Shaping a nanobody against a DprA winged helix domain

A leucine projects from a helix of the target into the middle of the binding site, where the starting nanobody (VHH) meets it with both loop and framework side chains. The target is a DprA winged helix domain-containing protein from unclassified Acidobacteriota, and the sequence shown may be one domain of it.

Target sequence: MQAEKPEAEQRNLLVAAALNGSEKKLYELLNTEEPLVIDDIVERSGLNSSEVLATLFTLEMKGIIRQLPGKQFSKVLL

Starting nanobody: QVQLVESGGGLVQAGDSLTLSCAASGRTDNITIMGWFRQHPGKEREFVASISLIGGTTYYADSVKGRFTISRDDVKNMVYLQMNSLKPEDTAVYYCAAVLARRSGGVRRLPLYWGQGTQVTVSS

Backbone model:
């Protein structure tokens, strides 16, 4: 079991604080443990699929989410 | 590696303005976000402001909204914190921070780097 680290919490805060509305919405919807498929992300976010895809691409470029096999997405473990 | 160097701190009076600068050097092309934290005497570092280097989005702690402005100069790899209407409560060591996006062996990582800090003292 990994002890809580103040540096990791500060990094997460800094990352989350720098996201725009759609980026933040998708980032908060995702988690590190249970990847979500694109269809679930579209349904839960209320954004159209084109906006979801563009936003996921941006988040992946920032290095804070990852794509997994089966068109699934999760947060990067920090 | 990335090195962050803050400058611009000092002693000022309440109501004064200061601009803090943070110069990033080294392997800076992977920096995605930069920001400022501060540490009051005897307390934990607290978030002040951040800016995304990809989209330019800014965010501020409630305690500094309307008084502080974060901005960037991508050509010089500089981030600035304009601090207006300073209060004694703003007295702290201010740290520049940067988050990088890095891959190592196919694993994406988000290391956080810190500067050494610059003292801001606001006298009443």
């Amino acid at each position: 079991m990994q002890a809580e680290k103040p540096e990791a919490e500060q990094r997460n805060l800094l990352v989350a604080a720098a996201l725009n509305g759609s980026e933040k919405k998708l980032y908060e919807l995702l988690n590190t443990e249970e990847p979500l498929v694109i269809d679930d992300i579209v349904e839960r976010s209320g954004l159209n699929s084109s906006e979801v895809l563009a936003t996921l691409f941006t988040l992946e470029m920032k290095g804070i989410i990852r794509q997994l096999p089966g068109k699934q997405f999760s947060k990067v473990l920090l | 590696q990335v090195q962050l160097v803050e400058s611009g701190g000092g002693l000022v009076q309440a109501g004064d303005s200061l601009t803090l600068s943070c110069a990033a050097s080294g392997r800076t092309d992977n920096i995605t976000i930069m920001g400022w934290f501060r540490q009051h005497p005897g307390k934990e570092r607290e978030f002040v402001a951040s800016i995304s280097l990809i989209g330019g989005t800014t965010y501020y702690a409630d305690s500094v909204k309307g008084r502080f402005t974060i901005s960037r100069d991508d050509v010089k790899n500089m981030v600035y914190l304009q601090m207006n209407s300073l209060k004694p409560e703003d007295t702290a060591v201010y740290y520049c921070a940067a988050v990088l996006a890095r891959r190592s062996g196919g694993v994406r990582r988000l290391p956080l780097y810190w500067g050494q800090g610059t003292q801001v003292t606001v006298s009443s």

All structures and binding outcomes here are model predictions, not experimental findings. Numbering is sequential along each chain, with no antibody scheme, which makes that target leucine Leu14. Every mutation is in the binder, and each variant is compared with the baseline, the best design so far.

The first variant pairs Ile54→Glu in CDR2 with Leu110→Trp in CDR3. Ile54 rests against target Lys62, and the backbone of Leu110 hydrogen-bonds to target Arg11. With these mutations, the binder's predicted hold loosens sharply. No reliable pose emerges. Tryptophan may be too bulky here, or glutamate may sacrifice a useful nonpolar contact.

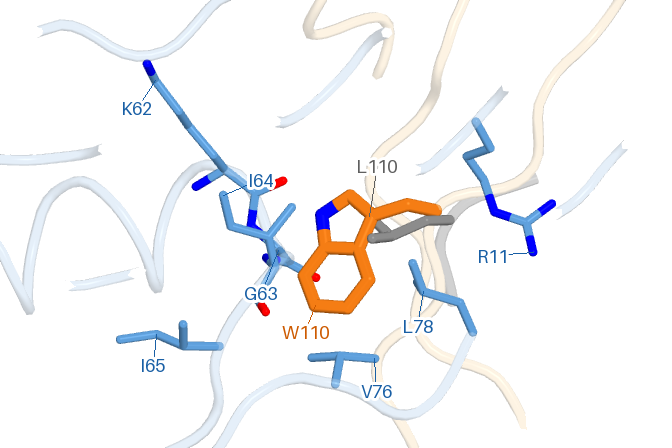
Leu110→Trp is overlaid on the baseline pose, with the old side chain gray, the new one orange and target residues, including Arg11, Ile64 and Val76, blue. The close-ups each come from a single predicted structure, whose polar contacts are dashed; only those that persist from model to model count as bonds in the text.

Arg103→Thr changes a CDR3 residue with no stable target contact. The takeaway is that predicted binding deteriorates. The variant's placement is uncertain, and the contacts do not explain the loss.

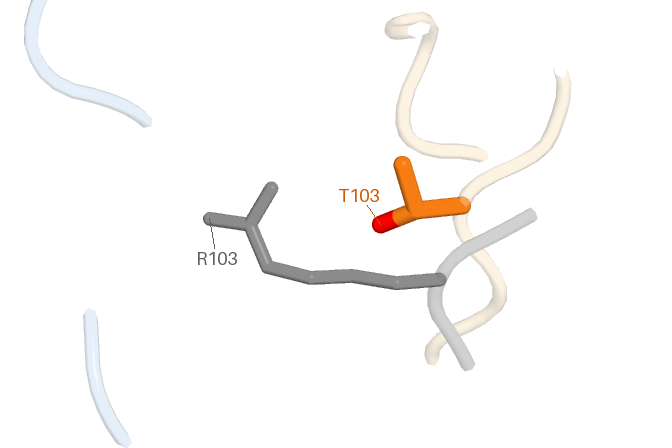
Arg103→Thr is shown with no target residue near enough to draw.

Next come Ser50→Asp and Tyr59→Phe in CDR2, with Leu112→His in CDR3. On the target helix, Ser50 grazes Leu14, Ala17 and Ala18, Tyr59 covers Ala17, and Leu112 lies against Glu7 and Arg11. Affinity is estimated to be far below the baseline's, with no dependable pose. A carboxylate beside a nonpolar patch is a plausible cause, although the other mutations may contribute.

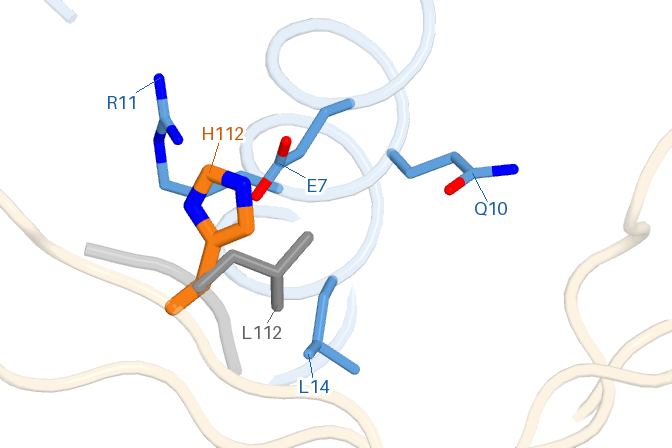
Leu112→His is overlaid on the baseline pose beside target Glu7, Gln10, Arg11 and Leu14.

Ile51→Met in CDR2 comes with Ala101→Glu in CDR3. Ile51 makes no lasting contact, while Ala101 brushes target Lys62 and Gly63. The modelled grip weakens greatly, and the binding mode is unresolved. Glutamate may fit poorly at the end of this target helix, where backbone carbonyls tend to disfavor negative charge.

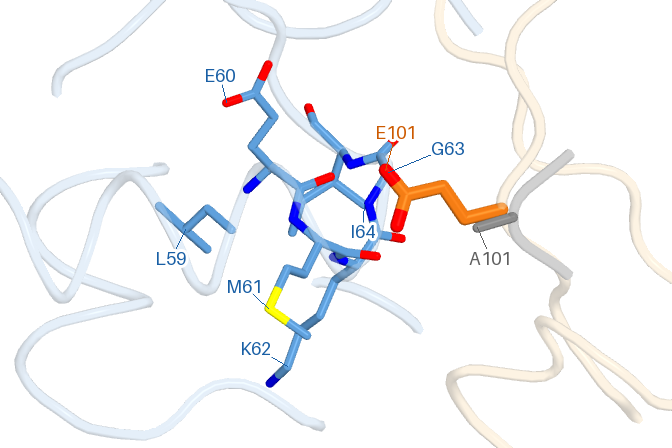
Ala101→Glu is overlaid on the baseline pose near target Glu60, Lys62 and Gly63.

Thr32→Gln in CDR1 accompanies Leu112→Gln. Thr32 leans on target Lys62, and Leu112 on target Glu7 and Arg11. Here computed binding deteriorates severely, leaving no trustworthy pose. Both polar replacements of Leu112 have fared badly, suggesting that leucine suits the hydrocarbon stems of those charged residues, but neither was tested alone.

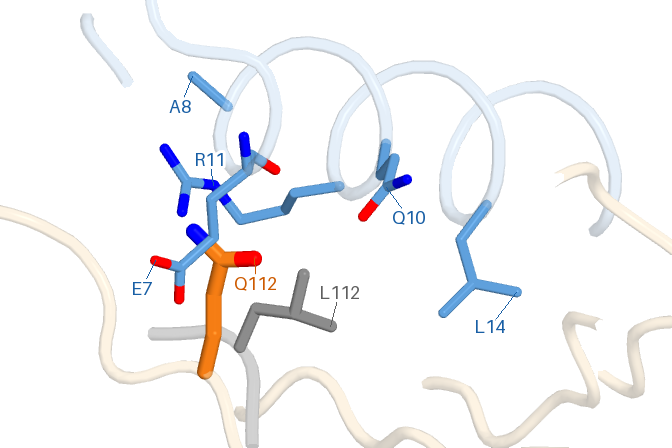
Leu112→Gln is overlaid on the baseline pose beside target Glu7, Gln10 and Arg11.

Thr32→Ser and Leu110→Glu alter residues that meet target Lys62 and Arg11, respectively. Estimated affinity falls below the baseline's, and the pose is uncertain. Both mutations remove nonpolar surface, which may be the cost. The starting design remains the baseline.

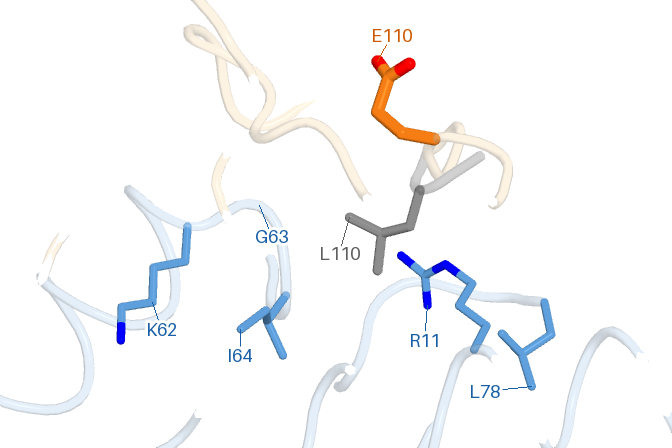
Leu110→Glu is shown with target Arg11, Ile64 and Leu78.

Another variant combines Asn30→Tyr and Ile33→Val in CDR1 with Thr57→Phe in CDR2. Asn30 has no steady partner, Ile33 sits on target Leu14, Val15 and Ala18, and Thr57 touches Ala18. The predicted hold tightens, and all three mutations enter the baseline. Val33 keeps the isoleucine's contacts and Tyr30 has none yet, while binder Phe57 extends across target Ala18, Leu19 and Asn20. Binder Ser52 gains target Ala18 and a hydrogen bond to Lys62, and Ile54 reaches target Met61, although Leu112 leaves target Glu7. The aromatic ring's wider coverage is a likely contributor, but its share cannot be separated.

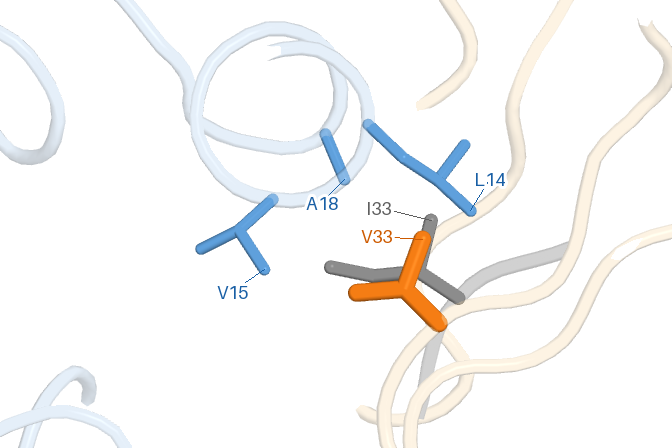
Ile33→Val is shown against target Leu14, Val15 and Ala18.

Now consider Thr32→Val with Ala101→Val. In this baseline, Thr32 hydrogen-bonds to the backbone of target Lys62, and Ala101 rests on target Gly63. The upshot is that predicted binding improves, so both are kept. Val32 settles against target Ile64, whereas Val101 only skims target Lys62 and Gly63. Elsewhere, binder Phe47 gains target Leu14 and Arg109 gains target Leu78, while Ser52 loses its recent contacts. Valine resembles threonine in shape but lacks the hydroxyl, which may suit a neighboring isoleucine better than glutamine or serine does.

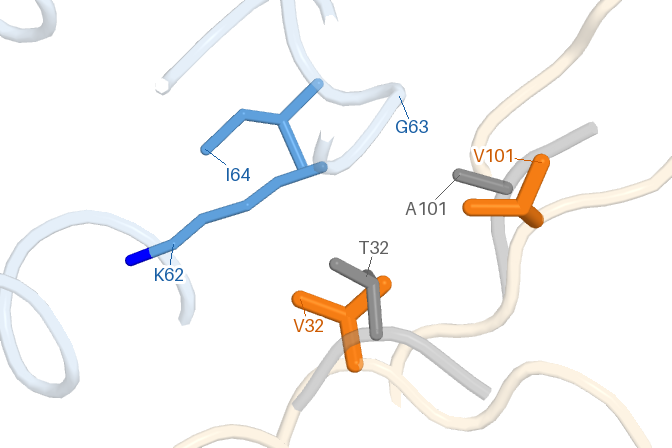
Thr32→Val and Ala101→Val are shown with target Lys62, Gly63 and Ile64.

Pro111→Tyr replaces a CDR3 residue in glancing contact with target Leu78. Affinity is estimated to exceed the baseline's, and the mutation is carried forward. Tyr111 makes no consistent contact itself. Among other shifts, binder Phe37 regains target Gln10 and Val33 loses target Val15. Removing proline's backbone constraint may let the loop settle differently.

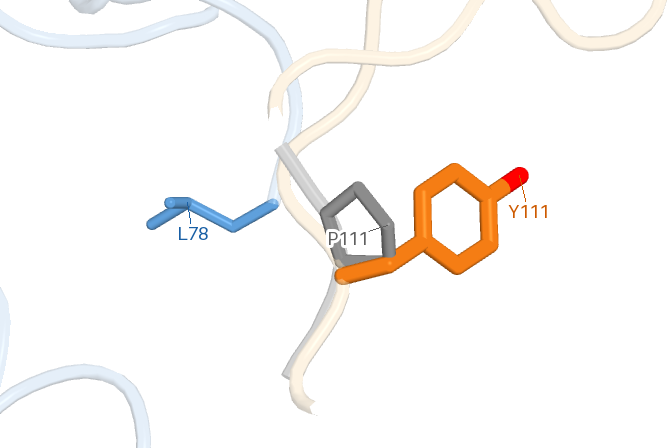
Pro111→Tyr is shown near target Leu78.

Met34→Val in CDR1 and Leu53→Trp in CDR2 both change residues without a regular target partner. The modelled hold tightens, and both join the baseline. Neither new side chain engages the target, so the contacts leave this gain unexplained.

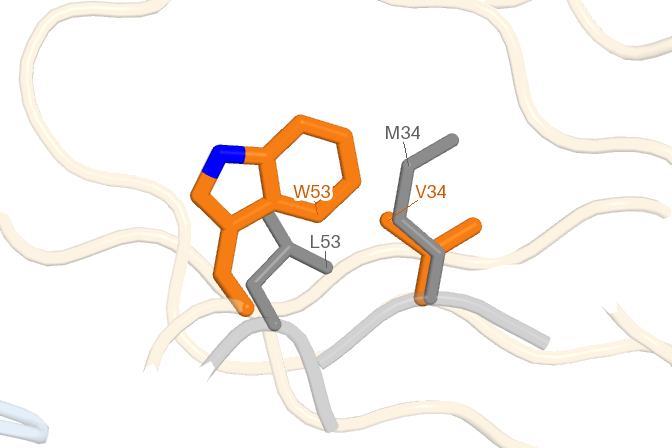
Met34→Val and Leu53→Trp are shown with no target residue near enough to draw.

Ser52→Phe changes a CDR2 residue that once again touches target Ala18. Predicted binding deteriorates sharply, and serine stays. No convincing pose is found. Because this mutation stands alone, the loss belongs to position 52, which probably has no room for a ring so close to the helix.

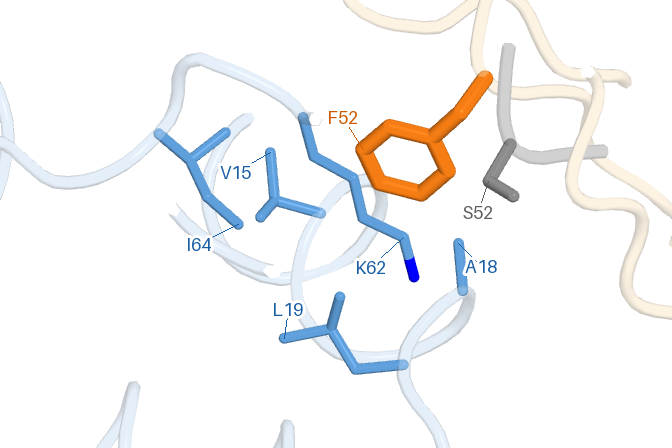
Ser52→Phe is shown among target Val15, Ala18, Leu19, Lys62 and Ile64.

Val33→Ala, Arg109→Val and Leu110→Arg arrive together. Val33 contacts target Leu14 and Ala18. Arg109 lies along target Leu77 and hydrogen-bonds to the Leu78 backbone. Leu110 by now nestles among target Ile64, Val76 and Leu78, and shares a backbone hydrogen bond with Leu77. Estimated affinity drops far below the baseline's, and the variant, lacking a reliable pose, is set aside. Putting a charge in that hydrophobic cluster is probably costly, as may be shortening the other side chains.

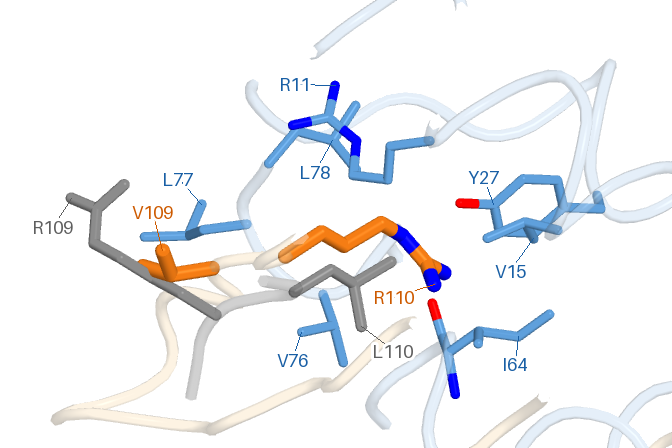
Leu110→Arg and Arg109→Val are overlaid on the baseline pose near target Ile64, Val76, Leu77 and Leu78.

Ala98→Asp alters a CDR3 residue that just reaches target Leu14. The predicted grip loosens greatly, so alanine stays. Asp98 finds no stable partner, binder Phe57 loses target Asn20, and Leu110 loses target Ile64. An unpaired charge beside the nonpolar center may disturb how the whole binder sits.

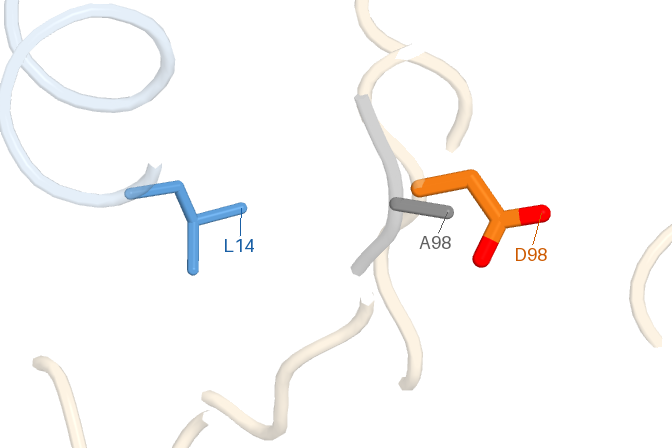
Ala98→Asp is shown beside target Leu14.

Val33→Glu is paired with Arg108→Tyr. Val33 rests on target Leu14 and Ala18, while Arg108 in CDR3 forms a main-chain hydrogen bond with target Leu77. Computed binding deteriorates severely, and the baseline stands. The pose is unresolved. A backbone bond need not depend on the side chain, so suspicion falls more on glutamate facing the nonpolar helix, though tyrosine cannot be cleared.

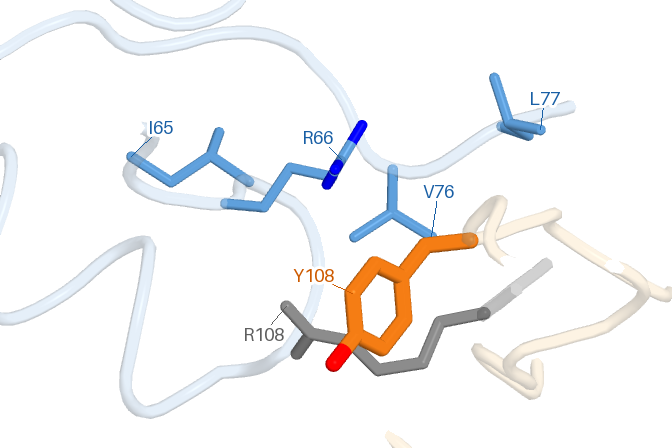
Arg108→Tyr is overlaid on the baseline pose near target Ile65, Arg66, Val76 and Leu77.

Ile54→Trp comes with Ser104→Glu and Gly106→Asp in CDR3. Only Ile54 has a steady contact, with target Lys62. Affinity is estimated to be higher than the baseline's, and all three are adopted. Trp54 spreads over target Thr58, Met61 and Lys62, and binder Arg109 picks up side-chain contact with target Leu78. Neither acidic residue engages the target. The broad indole plausibly helps by covering more of this helix, though it is not tested alone.

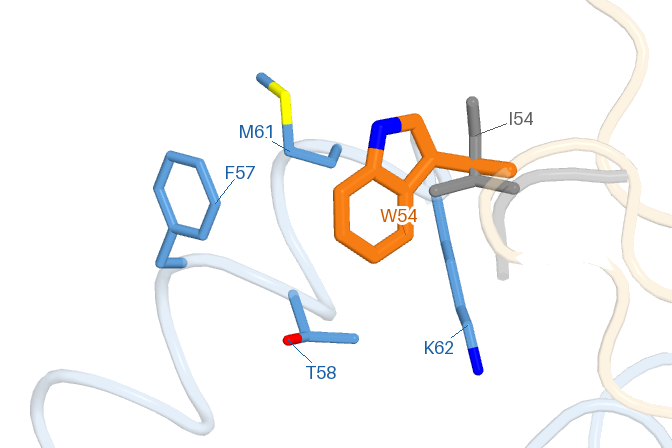
Ile54→Trp is shown with target Phe57, Thr58, Met61 and Lys62.

Tyr30→Asn, a reversion, is combined with Val101→Pro. Tyr30 now hydrogen-bonds to the backbone of target Met61, and Val101 sits against target Gly63. The predicted hold loosens sharply, and neither is kept. Asn30 has no lasting contact, and Pro101 only grazes Gly63. Binder Phe47 gains target Leu14 as Phe37 loses target Leu13. Asparagine may be too short to make the hydrogen bond, and proline may distort CDR3.

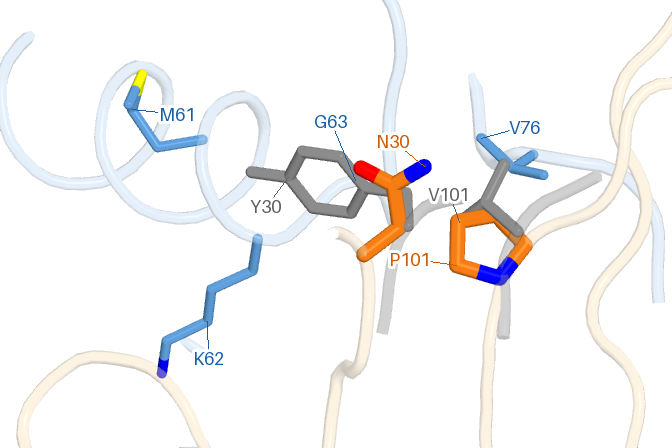
Val101→Pro and Tyr30→Asn are shown with target Met61, Lys62, Gly63 and Val76.

The best design overall carries Asn30→Tyr, Thr32→Val, Ile33→Val, Met34→Val, Leu53→Trp, Ile54→Trp, Thr57→Phe, Ala101→Val, Ser104→Glu, Gly106→Asp and Pro111→Tyr. It is predicted to bind far better than the start, and its interface is modelled with confidence.

Final nanobody: QVQLVESGGGLVQAGDSLTLSCAASGRTDYIVVVGWFRQHPGKEREFVASISWWGGFTYYADSVKGRFTISRDDVKNMVYLQMNSLKPEDTAVYYCAAVLVRREGDVRRLYLYWGQGTQVTVSS

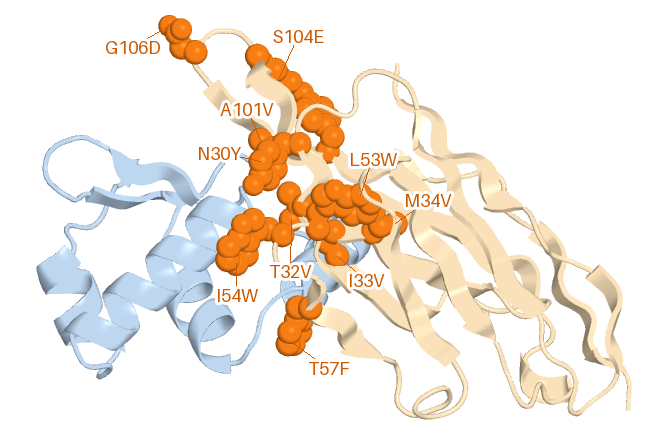
The final complex is shown with the target pale blue, the binder pale orange and side chains that differ from the start as orange spheres.

The predictions favor a largely nonpolar surface against the target helix around Leu14 and Ala18. Binder Val33, Phe37, Phe47, Tyr59 and Val99 supply it, while Leu112 and Trp114 cover the turns near target Gln10. Toward the edges they favor aromatics, with Phe57 reaching target Leu19 and Asn20, Trp54 lying over target Thr58, Met61 and Lys62, and Tyr30 bonding to the Met61 backbone. Compact valines at binder positions 32 and 101 meet target Ile64 and Gly63. These aromatics and valines arrived in groups, so their individual value is inferred.

At the target's C-terminus, the favored arrangement has binder residues 108 to 110 hydrogen-bonding to the backbone of Leu77 and Leu78, with Leu110 tucked among hydrophobic neighbors. Tyr111, Arg103 and the Val34 and Trp53 pair are also preferred, despite making no steady contact. The clearest things to avoid are a bulky ring at binder position 52 and an acid at 98. Less directly, the predictions also argue against charge at 33, 50, 101 and 110, polar residues at 112, and proline at 101.